The surface that the binder covered on hydroxymyristoyl-ACP dehydratase, a fatty acid biosynthesis enzyme from Gammaproteobacteria, centred on a helix bearing nonpolar side chains and an aspartate. Beside it lay a loop rich in proline and histidine, and a strand that offered further nonpolar surface. All structures and outcomes described here were predicted computationally, and none was tested by experiment.

Target sequence: MQTLIQSTIRHIGAGHPSLPGHFPGHPVVPGVVILDQVAAVAHAHGLGPVEALPQVKFLAPLGPETAFRVEIDPPGHGGRQAFRVLAADGEAPVTFCAGQLITTHDTADA

Starting sequence of the 94-residue minibinder: MAIYYPEYSKIKKVWTAEAKSKEELIKLFKKELKKFKKFKKSVIYPGEDGNLRLYAHLEDEDGKLYDLFLAGYNPKRKKFEPLFIIEEYLKEEQ

Folding the sequences together gives this model.
Amino acid sequence: MQTLIQSTIRHIGAGHPSLPGHFPGHPVVPGVVILDQVAAVAHAHGLGPVEALPQVKFLAPLGPETAFRVEIDPPGHGGRQAFRVLAADGEAPVTFCAGQLITTHDTADA
Amino acid sequence: MAIYYPEYSKIKKVWTAEAKSKEELIKLFKKELKKFKKFKKSVIYPGEDGNLRLYAHLEDEDGKLYDLFLAGYNPKRKKFEPLFIIEEYLKEEQ
């Protein structure tokens, strides 16, 4: 049984391969790259691979070099886990992305 | 926090497939790319786990923009089971 997952502070470096041309003069991390961060945090904390994303909302643009954390709640109804990607600064952190994911249930890290 | 409705993009589709090699993974990615009018960009790069990520920024026949993403390794199944995600941009190209 998992408790709330909270990542360490993360960022997407300005040299990330997805950034050139996205968008010229205004770099914004693609939403799919943000979701890969969520999947990586899930995996690092012993969850199985992400199989579905029943809900995803992109709530603010994420820039390169901007510090963030990923939080993933314990499983609720239907095995869905809420997640959010939050700015890792300020008193009321901005939410960049929020949604629900489903993983294949995996054993604890072995 | 108030419910915020993303106005610039949404996730259009998420699915998985199997691949037995990096070459099959790239073939699956290219098959999806052919459904679009043109690439604005495509890249292949290693993720944090060292496994390939395949990303493309794409345009369809109507000028709508998409991002296609594939993560090519499924550690639970210990094989290449790519996770495909299509993000559709809704209106912020002006």

In the starting design, binder Y55, F69 and I85 gathered around V32 of the target helix. Binder K41, V43, Y45, H57, D67 and Y89 lined the target loop from H16 to F23, while binder P6, Y8 and I11 covered target F58. Each variant was made from the working design, the best one so far, and compared with it.

Variant 1 combined R53N/H57F/Y89E, and the modelled interface deteriorated sharply. Binder R53 had formed a salt bridge with target D36, binder H57 had rested on target H22, and binder Y89 had hydrogen-bonded to that histidine while touching target F23. The variant could not be placed reliably, so its contacts were unknown and no single change could be blamed.

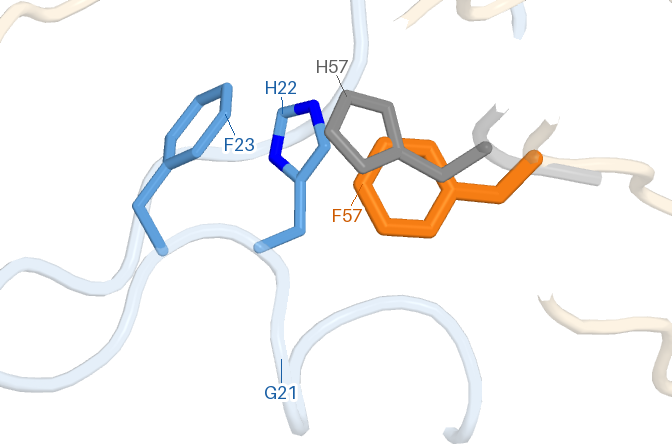
Binder change H57F is shown near target G21, H22 and F23, with the old side chain in gray, the new one in orange and target residues in blue. Throughout, dashed lines are the polar contacts of just the one model drawn; the text counts only contacts that most of the models share.

With Y4W/Y45H/F69V, variant 2, the modelled interface deteriorated. Binder position 4 had no lasting contact before or after. Binder H45 still touched target P17 but lost target H16, while binder V69 still met target V32 and D36. The binder shifted, and its K41 lost hydrogen bonds to the backbone of target S18 and P20. The smaller side chains may have seated it less well.

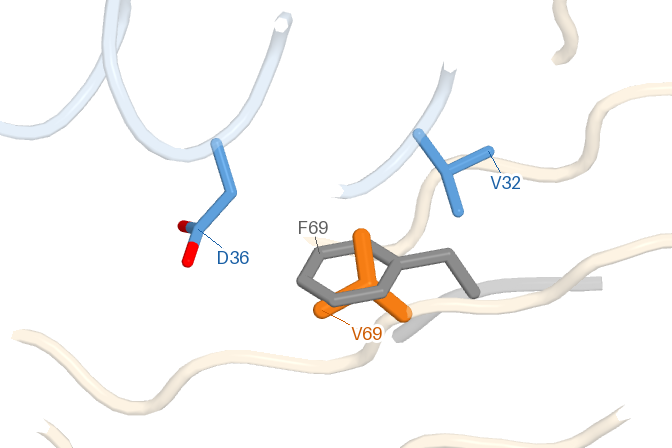
Binder change F69V is shown with target V32 and D36.

Variant 3 carried P6A alone and brought a large deterioration of the modelled interface. Binder P6 had lain against target F58, whereas alanine left the binder's placement uncertain. Proline both supplies a nonpolar ring and restricts the backbone, so the change may have cost the loop its packing, its shape or both.

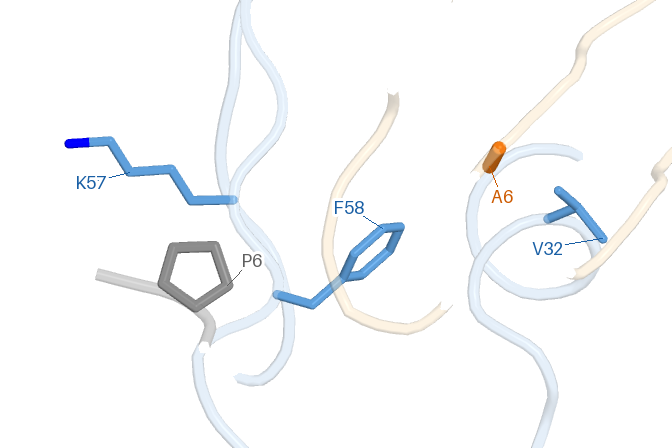
Binder change P6A, laid onto the earlier pose, is shown with target V32, K57 and F58.

In variant 4, I11M/R53Q/L83F, the modelled interface deteriorated greatly. Binder I11 had sat among target L35, V56 and F58, binder L83 against target V50, and binder R53 beside target D36. No dependable arrangement emerged. Neutral glutamine cannot form a salt bridge, and the reshaped nonpolar side chains may have fitted poorly, but these effects were not separated.

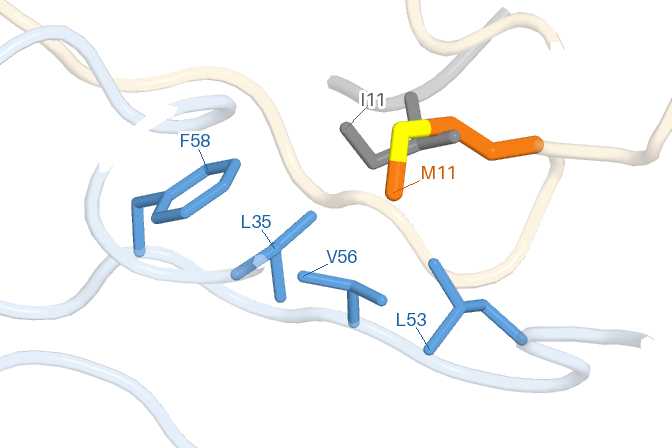
Binder change I11M, laid onto the earlier pose, is shown with target L35, L53, V56 and F58.

Variant 5 introduced E87P, and the modelled interface deteriorated severely. From the binder's fifth strand, E87 had hydrogen-bonded to the backbone of target G31 and V32, at the start of the helix, where exposed amide groups suit a carboxylate. Proline cannot make those bonds and tends to disrupt strands. Either could explain why the complex was no longer predicted with confidence.

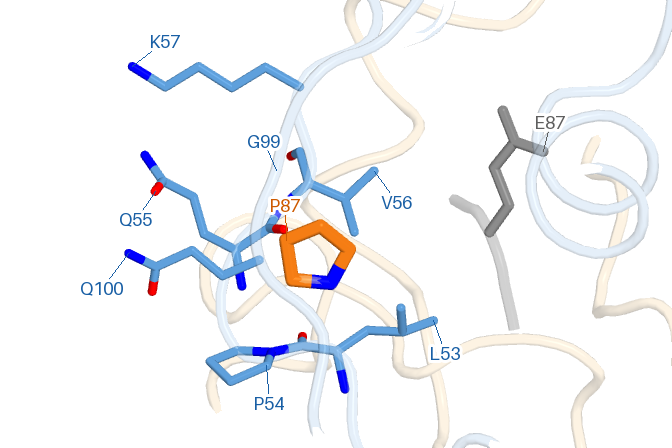
Binder change E87P, laid onto the earlier pose, is shown with target L53 through K57, G99 and Q100.

Y8A/V43F/R53N made up variant 6, whose modelled interface deteriorated markedly. The changes removed a ring from target F58, put more bulk where the binder had met target P17, and withdrew the charge facing target D36. Any of them might have contributed, and the binder's position was too uncertain to reveal new contacts.

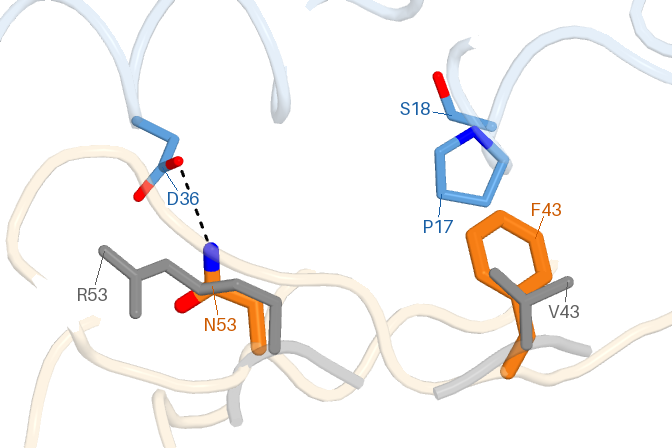
Binder changes R53N and V43F are shown with target P17, S18 and D36.

The single change F69N, variant 7, caused the modelled interface to deteriorate steeply. The ring on the binder's fourth strand had packed against target V32 and D36. With asparagine there was no reliable placement, suggesting that a small polar amide was a poor cover for this face of the helix.

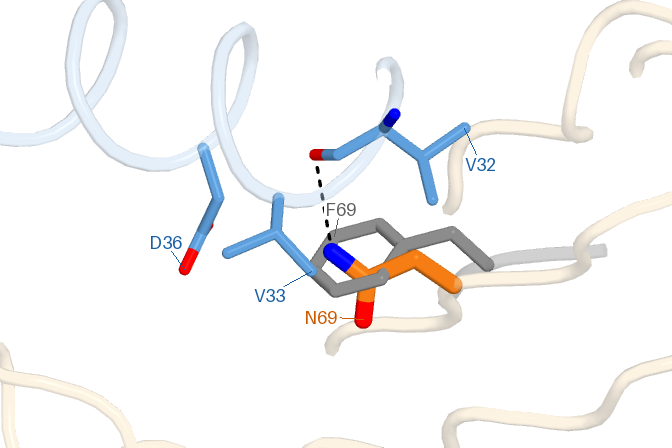
Binder change F69N is shown with target V32, V33 and D36.

Variant 8 carried F69N/P75L/Y89L, and the modelled interface deteriorated heavily. The binder took up a shifted position in which its N69 touched target V32 but not D36. Binder P75 had only grazed target H43, binder Y89 had engaged target H22 and F23, and neither replacement leucine found a steady partner. Binder I11 also left target F58. Since F69N had been very damaging alone, the cost of the leucines remained unclear.

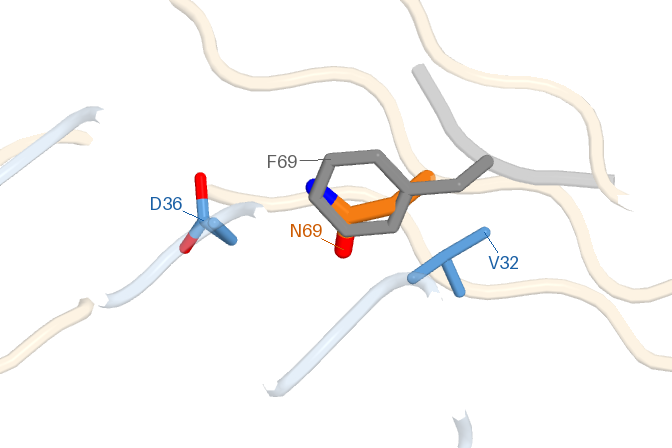
Binder change F69N is shown beside target V32 and D36.

For variant 9, I3E/E48R/Y55E, the modelled interface deteriorated. Binder position 3 remained without a steady contact. E48R turned a salt bridge with target R10 into a meeting of positive charges. Binder Y55 had covered target S18, P30 and V32, but glutamate reached only the serine. Elsewhere, binder V43 lost target P17, while binder R77 gained a salt bridge to target D106. Repulsion and lost packing were both plausible causes.

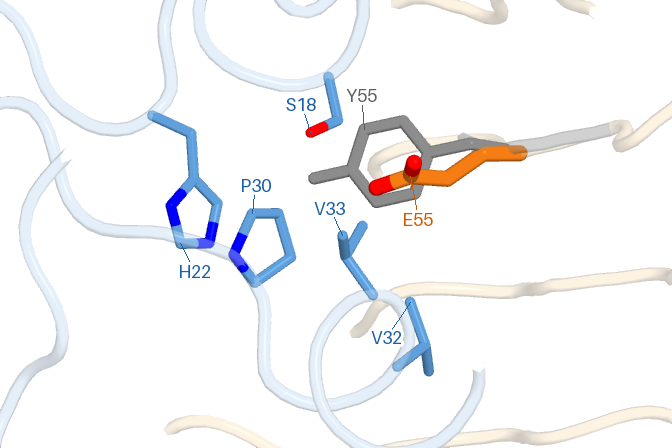
Binder change Y55E is shown with target S18, H22, P30, V32 and V33.

Variant 10 introduced Y55F, and the modelled interface improved. The ring, on the binder's third strand, kept its contacts with target S18, P30 and V32, so this largely nonpolar patch apparently had no need of the hydroxyl. Elsewhere, binder Y5 gained contacts with target L59 and A60, and binder E7 with target K57, although binder K41 lost its hydrogen bond to the backbone of target S18. This variant became the working design.

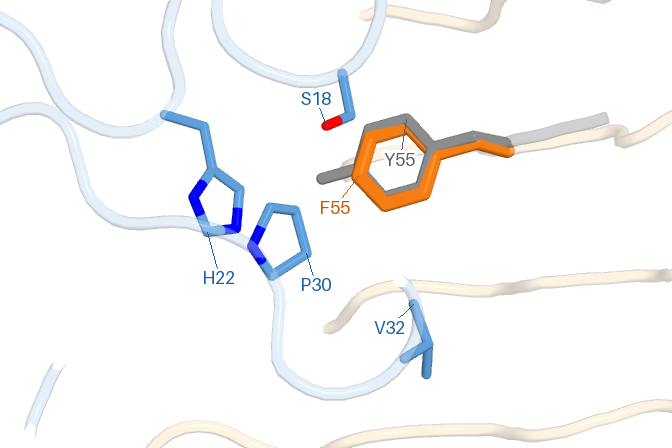
Binder change Y55F is shown with target S18, H22, P30 and V32.

With Y5P/P75I/R77K, variant 11, the modelled interface improved. All three positions lay in binder loops. Binder Y5 had touched target L59, A60 and V94 and shared a backbone hydrogen bond with L59, whereas proline kept only the packing against L59. Binder I75 rested on target H43, which proline had merely brushed, and R77K gave up a salt bridge to target D106. These contacts, mostly losses, did not explain the gain, and no change could be credited alone. All three were carried forward alongside Y55F.

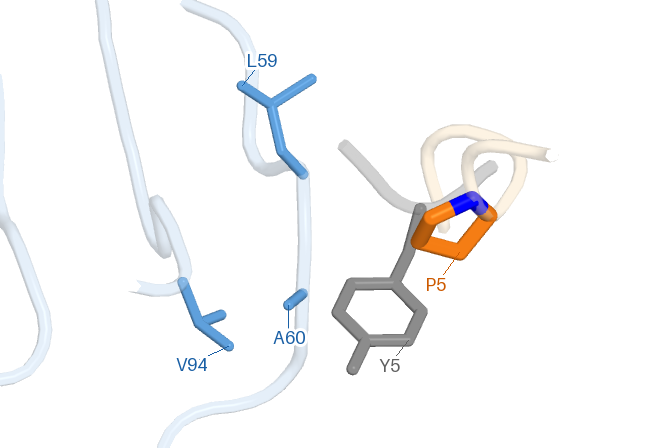
Binder change Y5P is shown with target L59, A60 and V94.

R53Q/Y89T/E92W, variant 12, produced a severe deterioration of the modelled interface. The changes took away the binder's charge opposite target D36 and its ring against target H22 and F23, and enlarged a loop residue that had just reached target F23. The resulting complex was too uncertain to assign new contacts, though the loss of the first two interactions was a plausible cause.

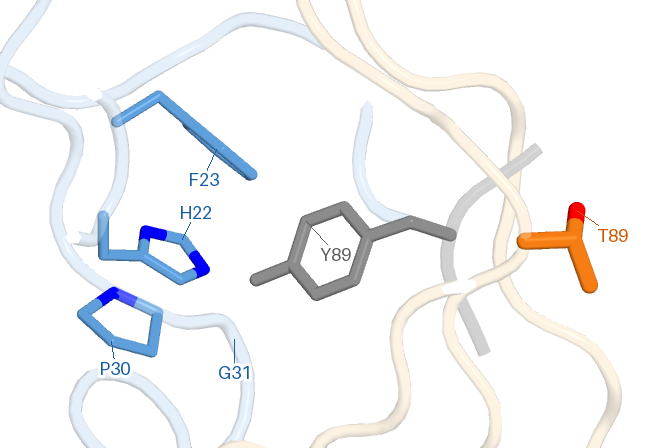
Binder change Y89T is shown with target H22, F23, P30 and G31.

In variant 13, F55N, the modelled interface deteriorated greatly. Asparagine only skimmed target S18, P30 and V32, where phenylalanine had packed, and a new hydrogen bond from binder H57 to the backbone of target S18 did not compensate. Together with the tyrosine and glutamate results, this suggested that the site needed the breadth and nonpolar surface of a ring.

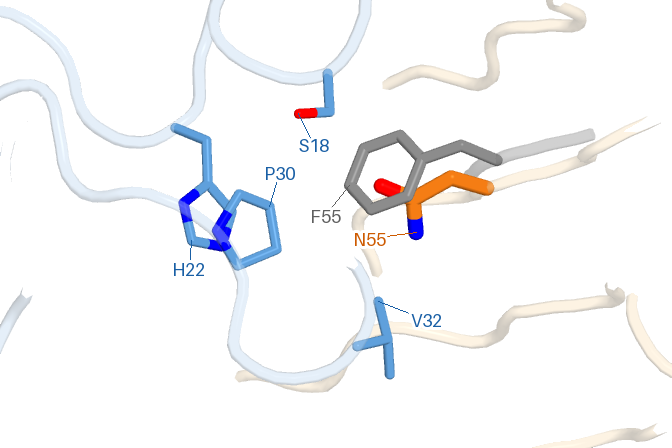
Binder change F55N is shown with target S18, H22, P30 and V32.

Variant 14 carried Y45E, and the modelled interface deteriorated sharply. Binder Y45, on the second strand, had lain against target H16 and P17, and with glutamate the binder could not be confidently positioned. Aromatic faces pack well against proline, which may be why histidine had retained the contact with target P17 in variant 2. Glutamate offered no such face.

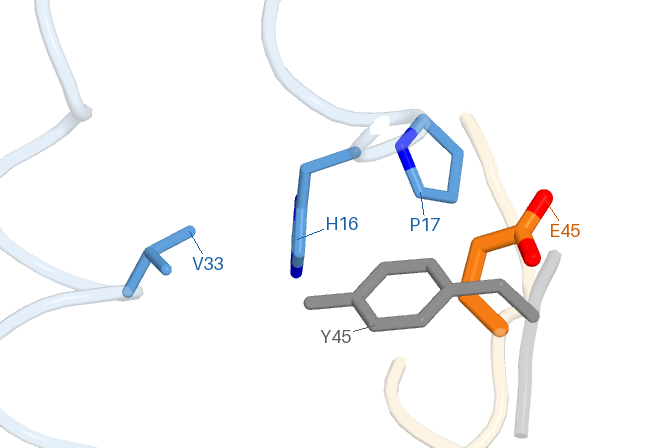
Binder change Y45E is shown with target H16, P17 and V33.

The change Y89Q, variant 15, led to a large deterioration of the modelled interface. Tyrosine had hydrogen-bonded to target H22 and packed against target H22 and F23, but glutamine held no lasting contact. The binder shifted, making some new contacts but drawing its I11 away from target F58. Glutamine can also form hydrogen bonds, so the reach and flat shape of tyrosine probably mattered.

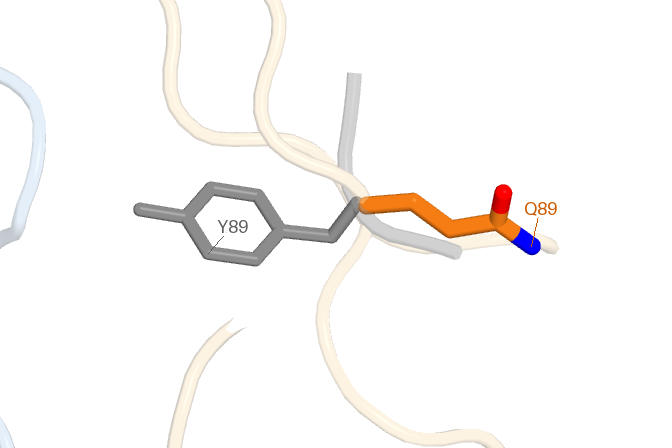
Binder change Y89Q is shown with the old binder laid onto the new pose and no target residue near enough to draw.

Variant 16 introduced E81K, and the modelled interface improved. Glutamate in this binder loop had no steady partner, whereas lysine formed a salt bridge with target E51. Reversing the charge probably helped by matching an acidic edge of the site. The change joined the working design.

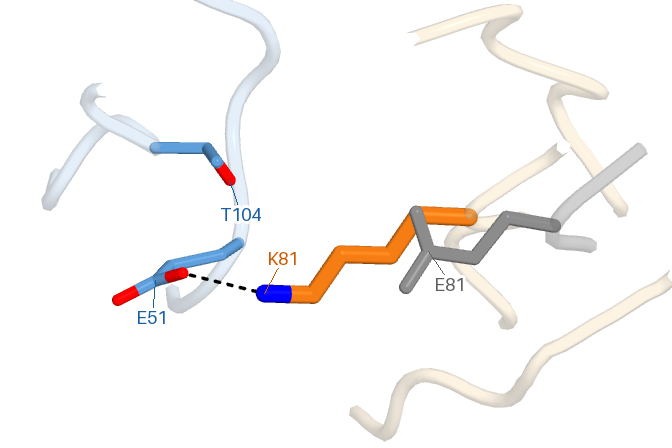
Binder change E81K is shown with target E51 and T104.

The best design overall carried Y5P/Y55F/P75I/R77K/E81K. Its interface was predicted with confidence and was greatly improved over that of the start.

Final sequence: MAIYPPEYSKIKKVWTAEAKSKEELIKLFKKELKKFKKFKKSVIYPGEDGNLRLFAHLEDEDGKLYDLFLAGYNIKKKKFKPLFIIEEYLKEEQ

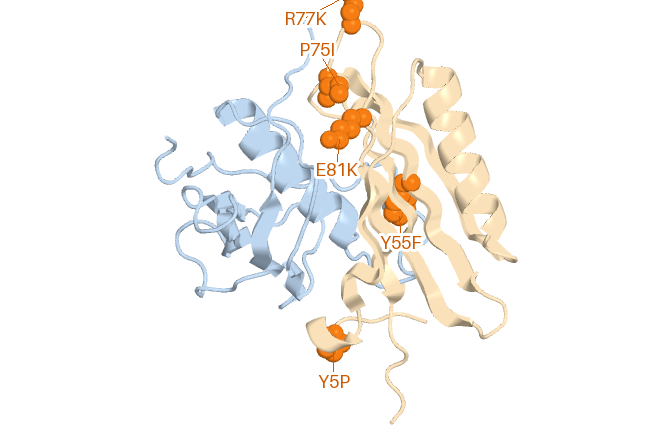
The whole final complex is shown with the target in pale blue, the binder in pale orange and side chains that differ from the start as orange spheres.

Against this target, the predictions favored aromatic rings over the helix and the neighbouring loop: phenylalanine at binder position 55 against target S18, P30 and V32, phenylalanine at 69 against target V32 and D36, tyrosine at 45 against target H16 and P17, and tyrosine at 89 against target H22 and F23. Single changes supported each choice. They also favored keeping binder E87, which bonded to the helix backbone, and binder P6, although the proline was not among the final contacts. Binder I11, L83 and I85 supplied further nonpolar packing, but their individual importance was not established.

Around this core, the favored design paired opposite charges: binder K81 with target E51, binder R53 with target D36, and binder E48 with target R10. Only the first pairing was tested alone, though every variant that replaced binder R53 fared much worse. The predictions argued against trading the central rings for smaller or charged side chains, against proline at binder strand position 87 and, more tentatively, against a positive charge beside target R10.